The target is an ester cyclase from Pseudorhodoferax sp. Leaf265.

Target sequence: MVTDTTDLGEAAKAVIRRNTAEVQGGGNWALFDELFADEFLDHTPQPHCTPDKAGALGLYKKLREAFPDFHAVIHWQRADGDVVTTFKTYHGTHQGDFLGIPASGKSIQFETVDAMRVQGGKITEHWGVANLYSVLTQLDALPR

Starting minibinder sequence: QDFYGLTEEEKRFLREFLAEHGLENLLDQLFGYRKDFDPFSEIALEFQKRFFQREYDRTTHPEMRRALRLLIRIVEAIQEEKRRRQ

A model of the two together, with the target as the first chain:
Amino acid sequence: MVTDTTDLGEAAKAVIRRNTAEVQGGGNWALFDELFADEFLDHTPQPHCTPDKAGALGLYKKLREAFPDFHAVIHWQRADGDVVTTFKTYHGTHQGDFLGIPASGKSIQFETVDAMRVQGGKITEHWGVANLYSVLTQLDALPR
Amino acid sequence: QDFYGLTEEEKRFLREFLAEHGLENLLDQLFGYRKDFDPFSEIALEFQKRFFQREYDRTTHPEMRRALRLLIRIVEAIQEEKRRRQ
Repeated sequence: MVTDTTDLGEAAKAVIRRNTAEVQGGGNWALFDELFADEFLDHTPQPHCTPDKAGALGLYKKLREAFPDFHAVIHWQRADGDVVTTFKTYHGTHQGDFLGIPASGKSIQFETVDAMRVQGGKITEHWGVANLYSVLTQLDALPR
Repeated sequence: QDFYGLTEEEKRFLREFLAEHGLENLLDQLFGYRKDFDPFSEIALEFQKRFFQREYDRTTHPEMRRALRLLIRIVEAIQEEKRRRQ
């Protein structure tokens, strides 16, 4: 599939795949601390999250609390220098409180695309898109 | 401050509707893509437009449809603005 021979780009993709699978999908918070730079900056923080490493950790923990089976399927990744763009679909079953919405048992899925800079094997920056609309709709929290 | 040709009523409607549904930060995120970080900003704008279009096609709620149309117009205007800067 990928014919790019750049080893640096492939290493960055692997860091992000580990974050996606083992941190977000597995709750490995020790690995989160290893993979995220202490100076991590989120350029597009989710509402009510600080734009730093603590904010990212808090969001990841809240997602797993609401959706204990939270996980992603990565569709593709593209490296441009030390920045990797990832397109993926997140999945989860609503089994805990999410934004004040009590557990409903509903399955959710939402697409996202984000970019992460990886320097020295650590994630240093994030840019993403907003897909809260899709989640709220699937939990019957928006007008149909 | 003109949201790329939206009328004052359209801007007020969109802001109020998004705030009513806990989506008030959506506009700030869209306008953040105006920065000169490419290729991601171009990918993100196209993703957002396709997402809003799919949601428009899926919903029958009139105010949601109106909000989504206005969001698509904003994304398209940002895309055009970025093209003209080159």

All structures and binding outcomes here are computed predictions, not laboratory measurements.

The first mutant changes the binder's glutamine 29 to phenylalanine, tyrosine 33 to valine and leucine 68 to lysine. Predicted binding is far weaker, and no reliable complex emerges. The original residues touch the target's Ala130, Gly128 and Tyr133, respectively. Valine cannot make tyrosine's hydrogen bond to the Gly128 backbone, which is one possible cause.

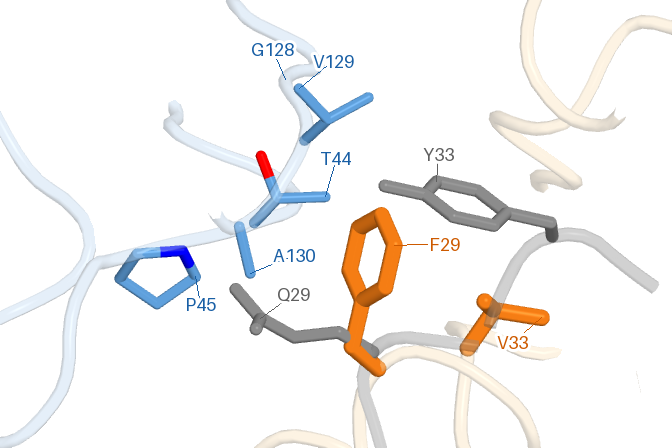
Glutamine 29 to phenylalanine and tyrosine 33 to valine, overlaid on the baseline pose near Gly128 and Ala130, with old side chains gray, new ones orange and target residues blue. Only one of the repeated predictions is pictured each time, with dashes for its possible hydrogen bonds; the text follows the consensus of the predictions, so the two can differ.

Changing leucine 23 to phenylalanine and phenylalanine 47 to tyrosine is predicted to impair binding severely. Leu23, in a loop, lies against the target's Leu132 and Tyr133, while Phe47, in the third helix, covers strand residues including Phe87, Val113 and Val129. Extra bulk or a buried hydroxyl may fit poorly, though the mutant's placement is too uncertain to tell.

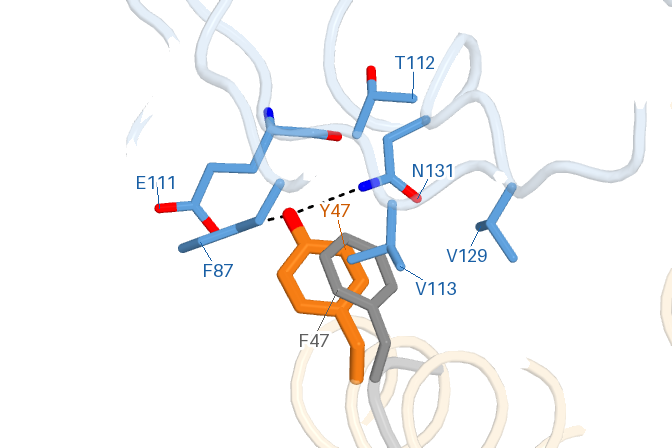
Phenylalanine 47 to tyrosine, near the target's Phe87, Val113 and Val129.

With asparagine 25 to glutamate, phenylalanine 37 to tryptophan and phenylalanine 40 to arginine, the binder underperforms badly in silico and finds no convincing pose. In the baseline, Asn25 touches the target's Pro47, Phe37 meets Val83 and Trp127, and Phe40 nestles among Val113, Ala115 and Trp127. That largely nonpolar patch probably suits a charge poorly.

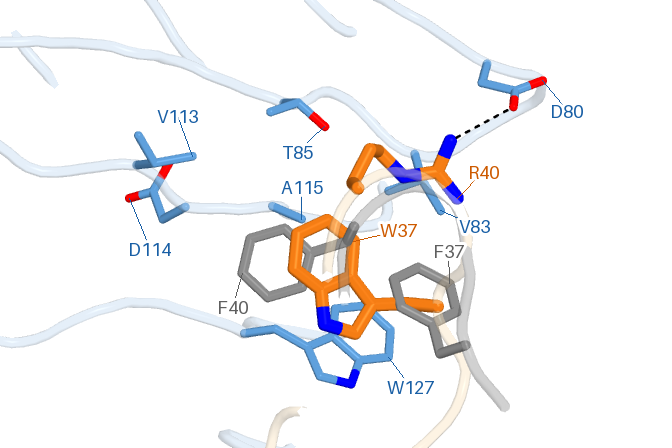
Phenylalanine 40 to arginine and phenylalanine 37 to tryptophan, near the target's Val83, Ala115 and Trp127.

Leucine 23 to methionine, alanine 44 to valine and isoleucine 78 to tyrosine give a much poorer predicted binder, again without a dependable pose. Ala44 only grazes the target's Val129, and Ile78 has no lasting target contact. Disturbed packing at Leu23 or within the binder is possible, but the contacts do not settle it.

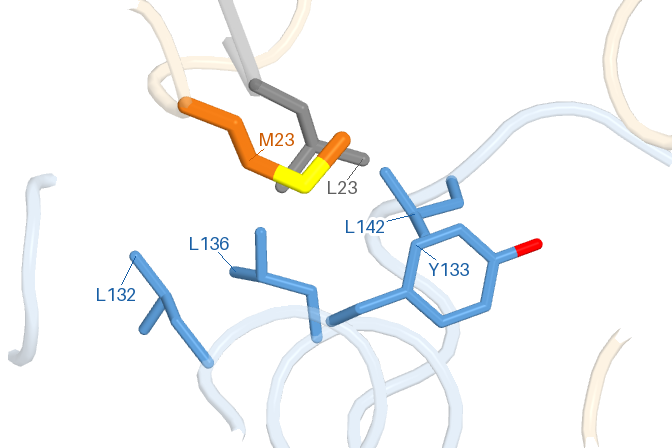
Leucine 23 to methionine, near the target's Leu132, Tyr133 and Leu136.

When leucine 23 goes to alanine and tyrosine 33 to tryptophan, predicted binding is greatly reduced. Tryptophan spreads over the target's Thr44 and Trp127 through Val129 but gives up the hydrogen bond to Gly128. Alanine is too short to reach Leu132 and Tyr133, and the binder's Glu55 and Leu68 also leave Tyr133. Broader packing in one place apparently fails to repay these losses.

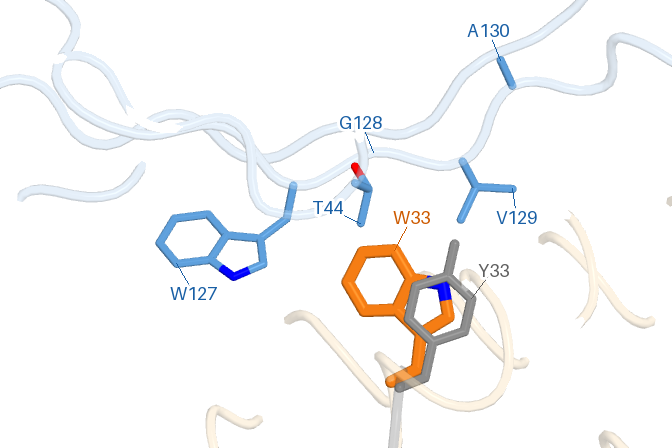
Tyrosine 33 to tryptophan, near the target's Thr44, Trp127 and Gly128.

A mutant combining leucine 23 to valine, asparagine 25 to lysine and alanine 44 to glycine has far weaker predicted binding. No trustworthy pose is available, but valine has less reach toward the target's Leu132 and Tyr133, lysine brings a charge near Pro47, and glycine may loosen the binder's third helix.

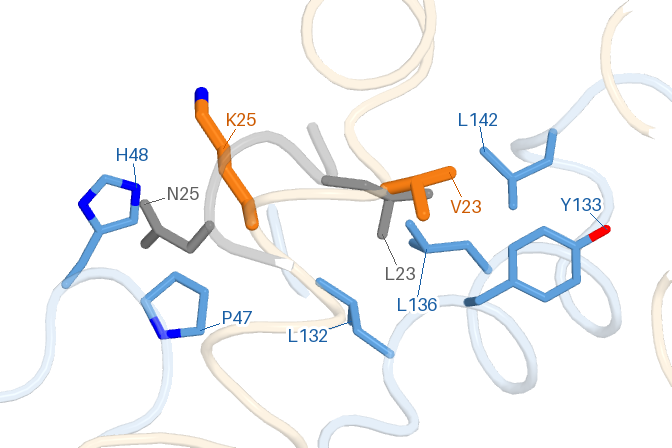
Leucine 23 to valine and asparagine 25 to lysine, overlaid on the baseline pose near the target's Pro47, Leu132 and Tyr133.

Mutating leucine 23 to isoleucine, phenylalanine 40 to tyrosine and phenylalanine 47 to methionine reduces predicted binding. Isoleucine keeps leucine's contacts and adds the target's Leu136. Tyr40, however, leaves Val113 and Trp127 for Asp80 and Val83, and Met47 retains only Phe87 and Val113. Thinner coverage of the target's strands is a likely cost.

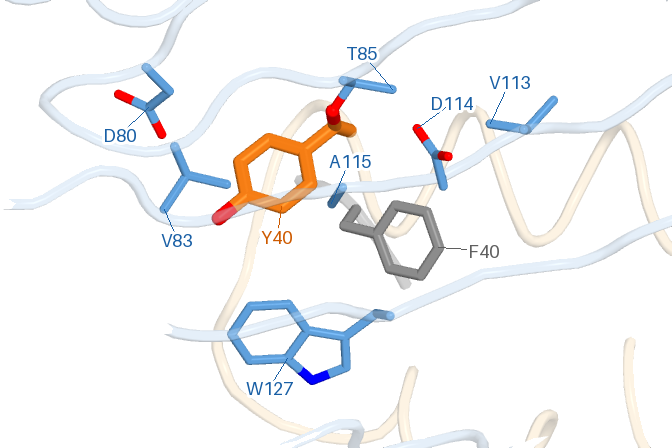
Phenylalanine 40 to tyrosine, near the target's Asp80, Val83 and Ala115.

Glutamine 29 to leucine with histidine 61 to glutamine underperforms by a wide margin in silico, leaving the pose unresolved. Gln29 normally rests on the target's Ala130. His61 lies along Pro143 and Arg144 and shares a backbone hydrogen bond with Arg144. Glutamine could make that bond too, so the ring's packing, or polarity at position 29, may matter.

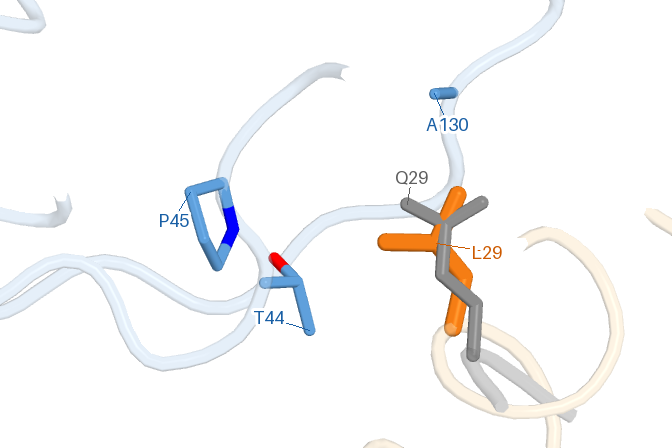
Glutamine 29 to leucine, near the target's Thr44, Pro45 and Ala130.

With asparagine 25 to glutamine, glutamine 48 to asparagine and phenylalanine 51 to asparagine, predicted binding is stronger. The longer Gln25 keeps the target's Pro47 and hydrogen bonds to the His48 backbone. Asn48 trades packing on Val129 for a bond to the Ala130 backbone, while Asn51 holds Tyr133 but releases Ser134. Amides pair well with exposed backbone, which may explain the gain. All three mutations enter the baseline.

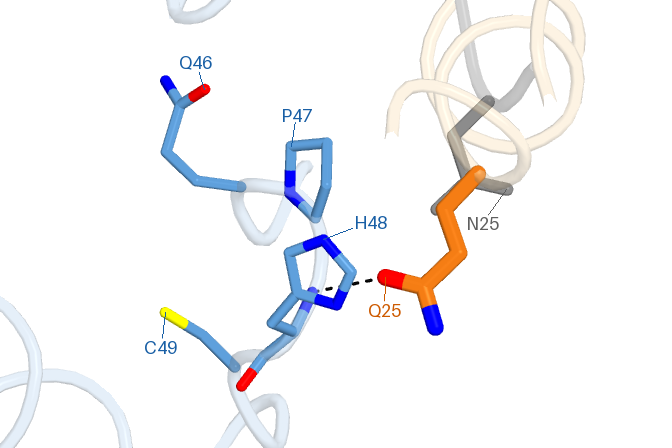
Asparagine 25 to glutamine, near the target's Pro47 and His48.

Lysine 35 to arginine, phenylalanine 40 to leucine and phenylalanine 47 to arginine are predicted to impair binding heavily, and the complex becomes uncertain. Lys35 merely brushes the target's His43, whereas both phenylalanines cover Val113 and Val129. Replacing those rings with a smaller side chain and a charged one seems the likelier problem.

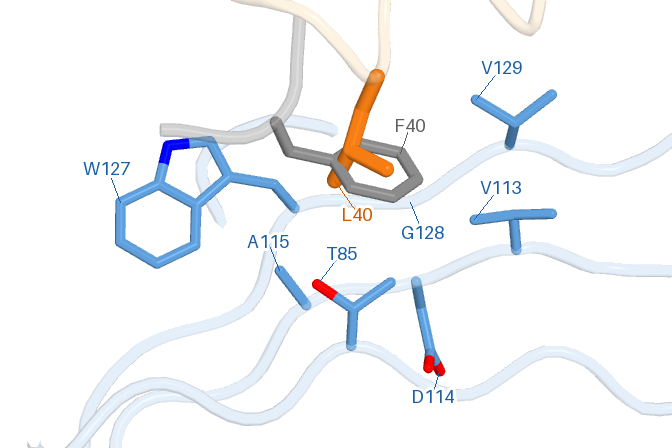
Phenylalanine 40 to leucine, near the target's Val113, Ala115 and Trp127.

Changing arginine 50 to leucine and glutamate 55 to valine makes a far poorer predicted binder. Position 50 stays clear of the target either way. Val55 meets the target's Tyr133, where glutamate only skimmed Thr137, but the binder shifts and its Leu23 loses Leu132 and Leu136. The new hydrophobic contact may come at the expense of established ones.

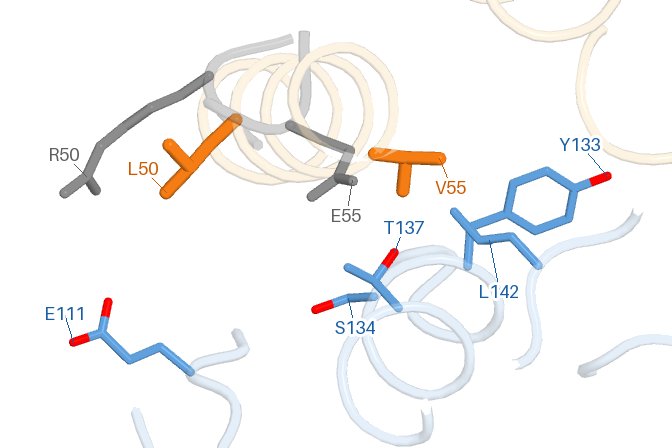
Glutamate 55 to valine and arginine 50 to leucine, with the target's Glu111, Tyr133 and Thr137.

For phenylalanine 40 to valine, arginine 50 to tyrosine and histidine 61 to aspartate, predicted binding drops sharply, with no credible pose. Arg50 has no steady partner on the target, so suspicion falls on the others. Valine probably underfills the patch around the target's Val113 and Trp127, and aspartate offers no ring to lay against Pro143.

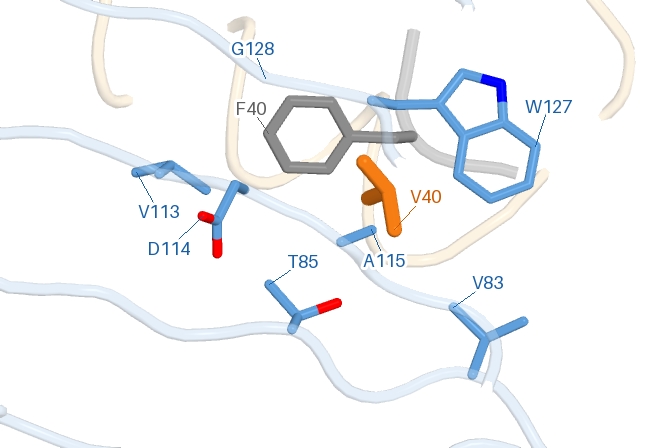
Phenylalanine 40 to valine, near the target's Val113, Ala115 and Trp127.

The mutant with phenylalanine 37 to proline and aspartate 38 to glutamate outperforms the baseline in silico. Phe37 has no stable contact in that baseline, whereas proline sits against the target's Trp127. Glu38 forfeits aspartate's hydrogen bond to Trp127 and just brushes Asp80, while the binder's Tyr33 switches its bond from Gly128 to Ala130. Proline packs well on aromatic rings and may stiffen this loop. Both mutations are kept.

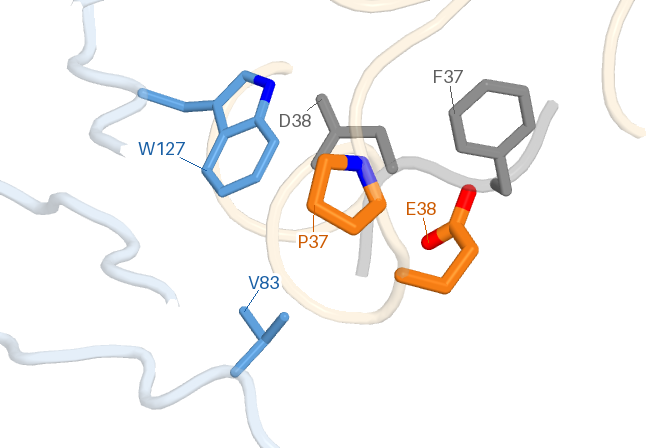
Phenylalanine 37 to proline and aspartate 38 to glutamate, with the earlier binder overlaid on the new pose near the target's Val83 and Trp127.

After histidine 21 to aspartate, leucine 26 to isoleucine and isoleucine 43 to histidine, predicted binding is much weaker. Asp21 abandons the target's Leu142 and Pro143, Ile26 slackens against Ala130, and His43 keeps Trp76 but loses Val113. The binder's Leu23 also loses hydrophobic partners, suggesting that polar replacements unsettle packing beyond their own sites.

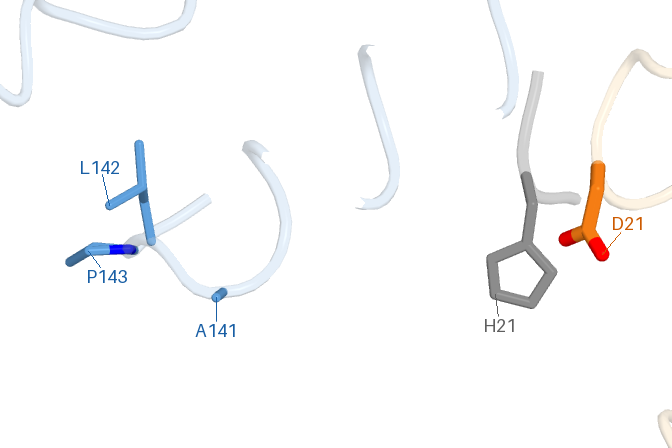
Histidine 21 to aspartate, near the target's Ala141, Leu142 and Pro143.

Glutamine 29 to glutamate, aspartate 36 to serine and threonine 59 to valine together improve predicted binding. Glu29 moves from the target's Ala130 to Thr44 and hydrogen bonds with Gln46, whose amide suits a carboxylate. Ser36 preserves contact with Trp127, and Val59 packs against Arg144 in place of threonine's hydrogen bond to its backbone. The binder's Tyr33 regains its Gly128 bond, though Tyr33 and Asn48 lose theirs to Ala130. No single mutation can be credited, and all three join the baseline.

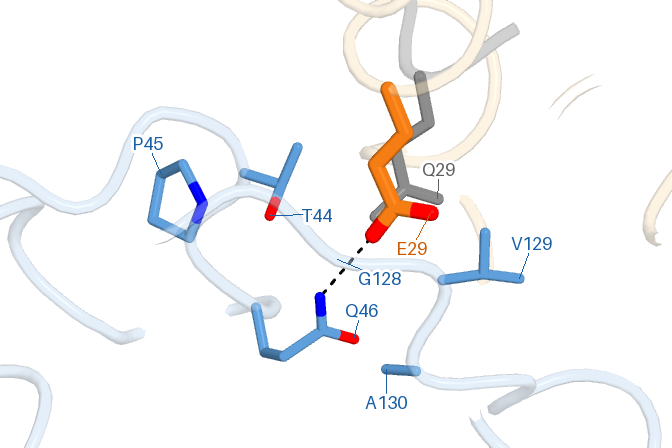
Glutamine 29 to glutamate, near the target's Thr44, Gln46 and Ala130.

Taking glutamate 29 back to glutamine, with proline 37 to lysine and phenylalanine 40 to leucine, greatly reduces predicted binding. Gln29 swaps the bond to the target's Gln46 for one to the Thr44 backbone. Lys37 leaves Val83 and Trp127, and Leu40 holds only Val113 through Ala115. With the binder's Ser36 also detached, the lost packing around Trp127 is a plausible cause.

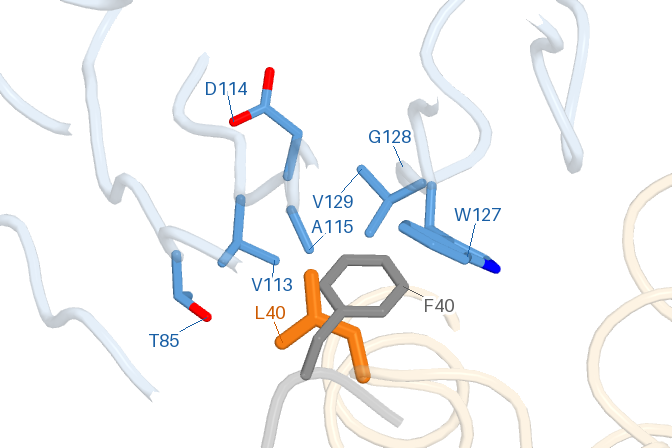
Phenylalanine 40 to leucine, near the target's Val113, Trp127 and Val129.

The best design carries Gln25, Glu29, Ser36, Pro37, Glu38, Asn48, Asn51 and Val59. Its interface is modelled with confidence, and its predicted binding is far stronger than the starting design's.

Final sequence: QDFYGLTEEEKRFLREFLAEHGLEQLLDELFGYRKSPEPFSEIALEFNKRNFQREYDRVTHPEMRRALRLLIRIVEAIQEEKRRRQ

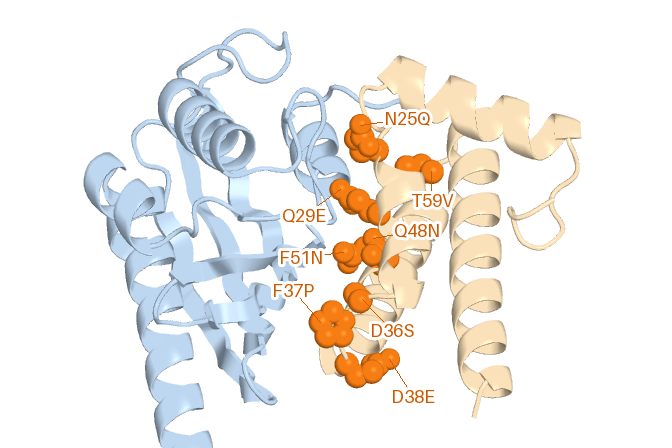
The final complex, with the target pale blue, the binder pale orange and side chains that differ from the start as orange spheres.

The predictions favor phenylalanines at binder positions 40 and 47, covering the target's strands around Phe87, Val113, Trp127 and Val129, with Ile43 alongside. They also favor Leu23 against the target's Leu132 to Leu136 helix, histidines at 21 and 61 beside Pro143, and Tyr33 bonded to the Gly128 backbone. Around this core, the preferred combination puts a compact proline at 37 against Trp127, polar side chains at 25 and 29 facing the Thr44 to His48 loop, and valine at 59 against Arg144. Because mutations always come in groups, each preference is an inference. The changes to avoid are shrinking or charging the hydrophobic anchors, adding hydroxyls to the two phenylalanines, and adding bulk or nonpolar contacts that displace existing packing.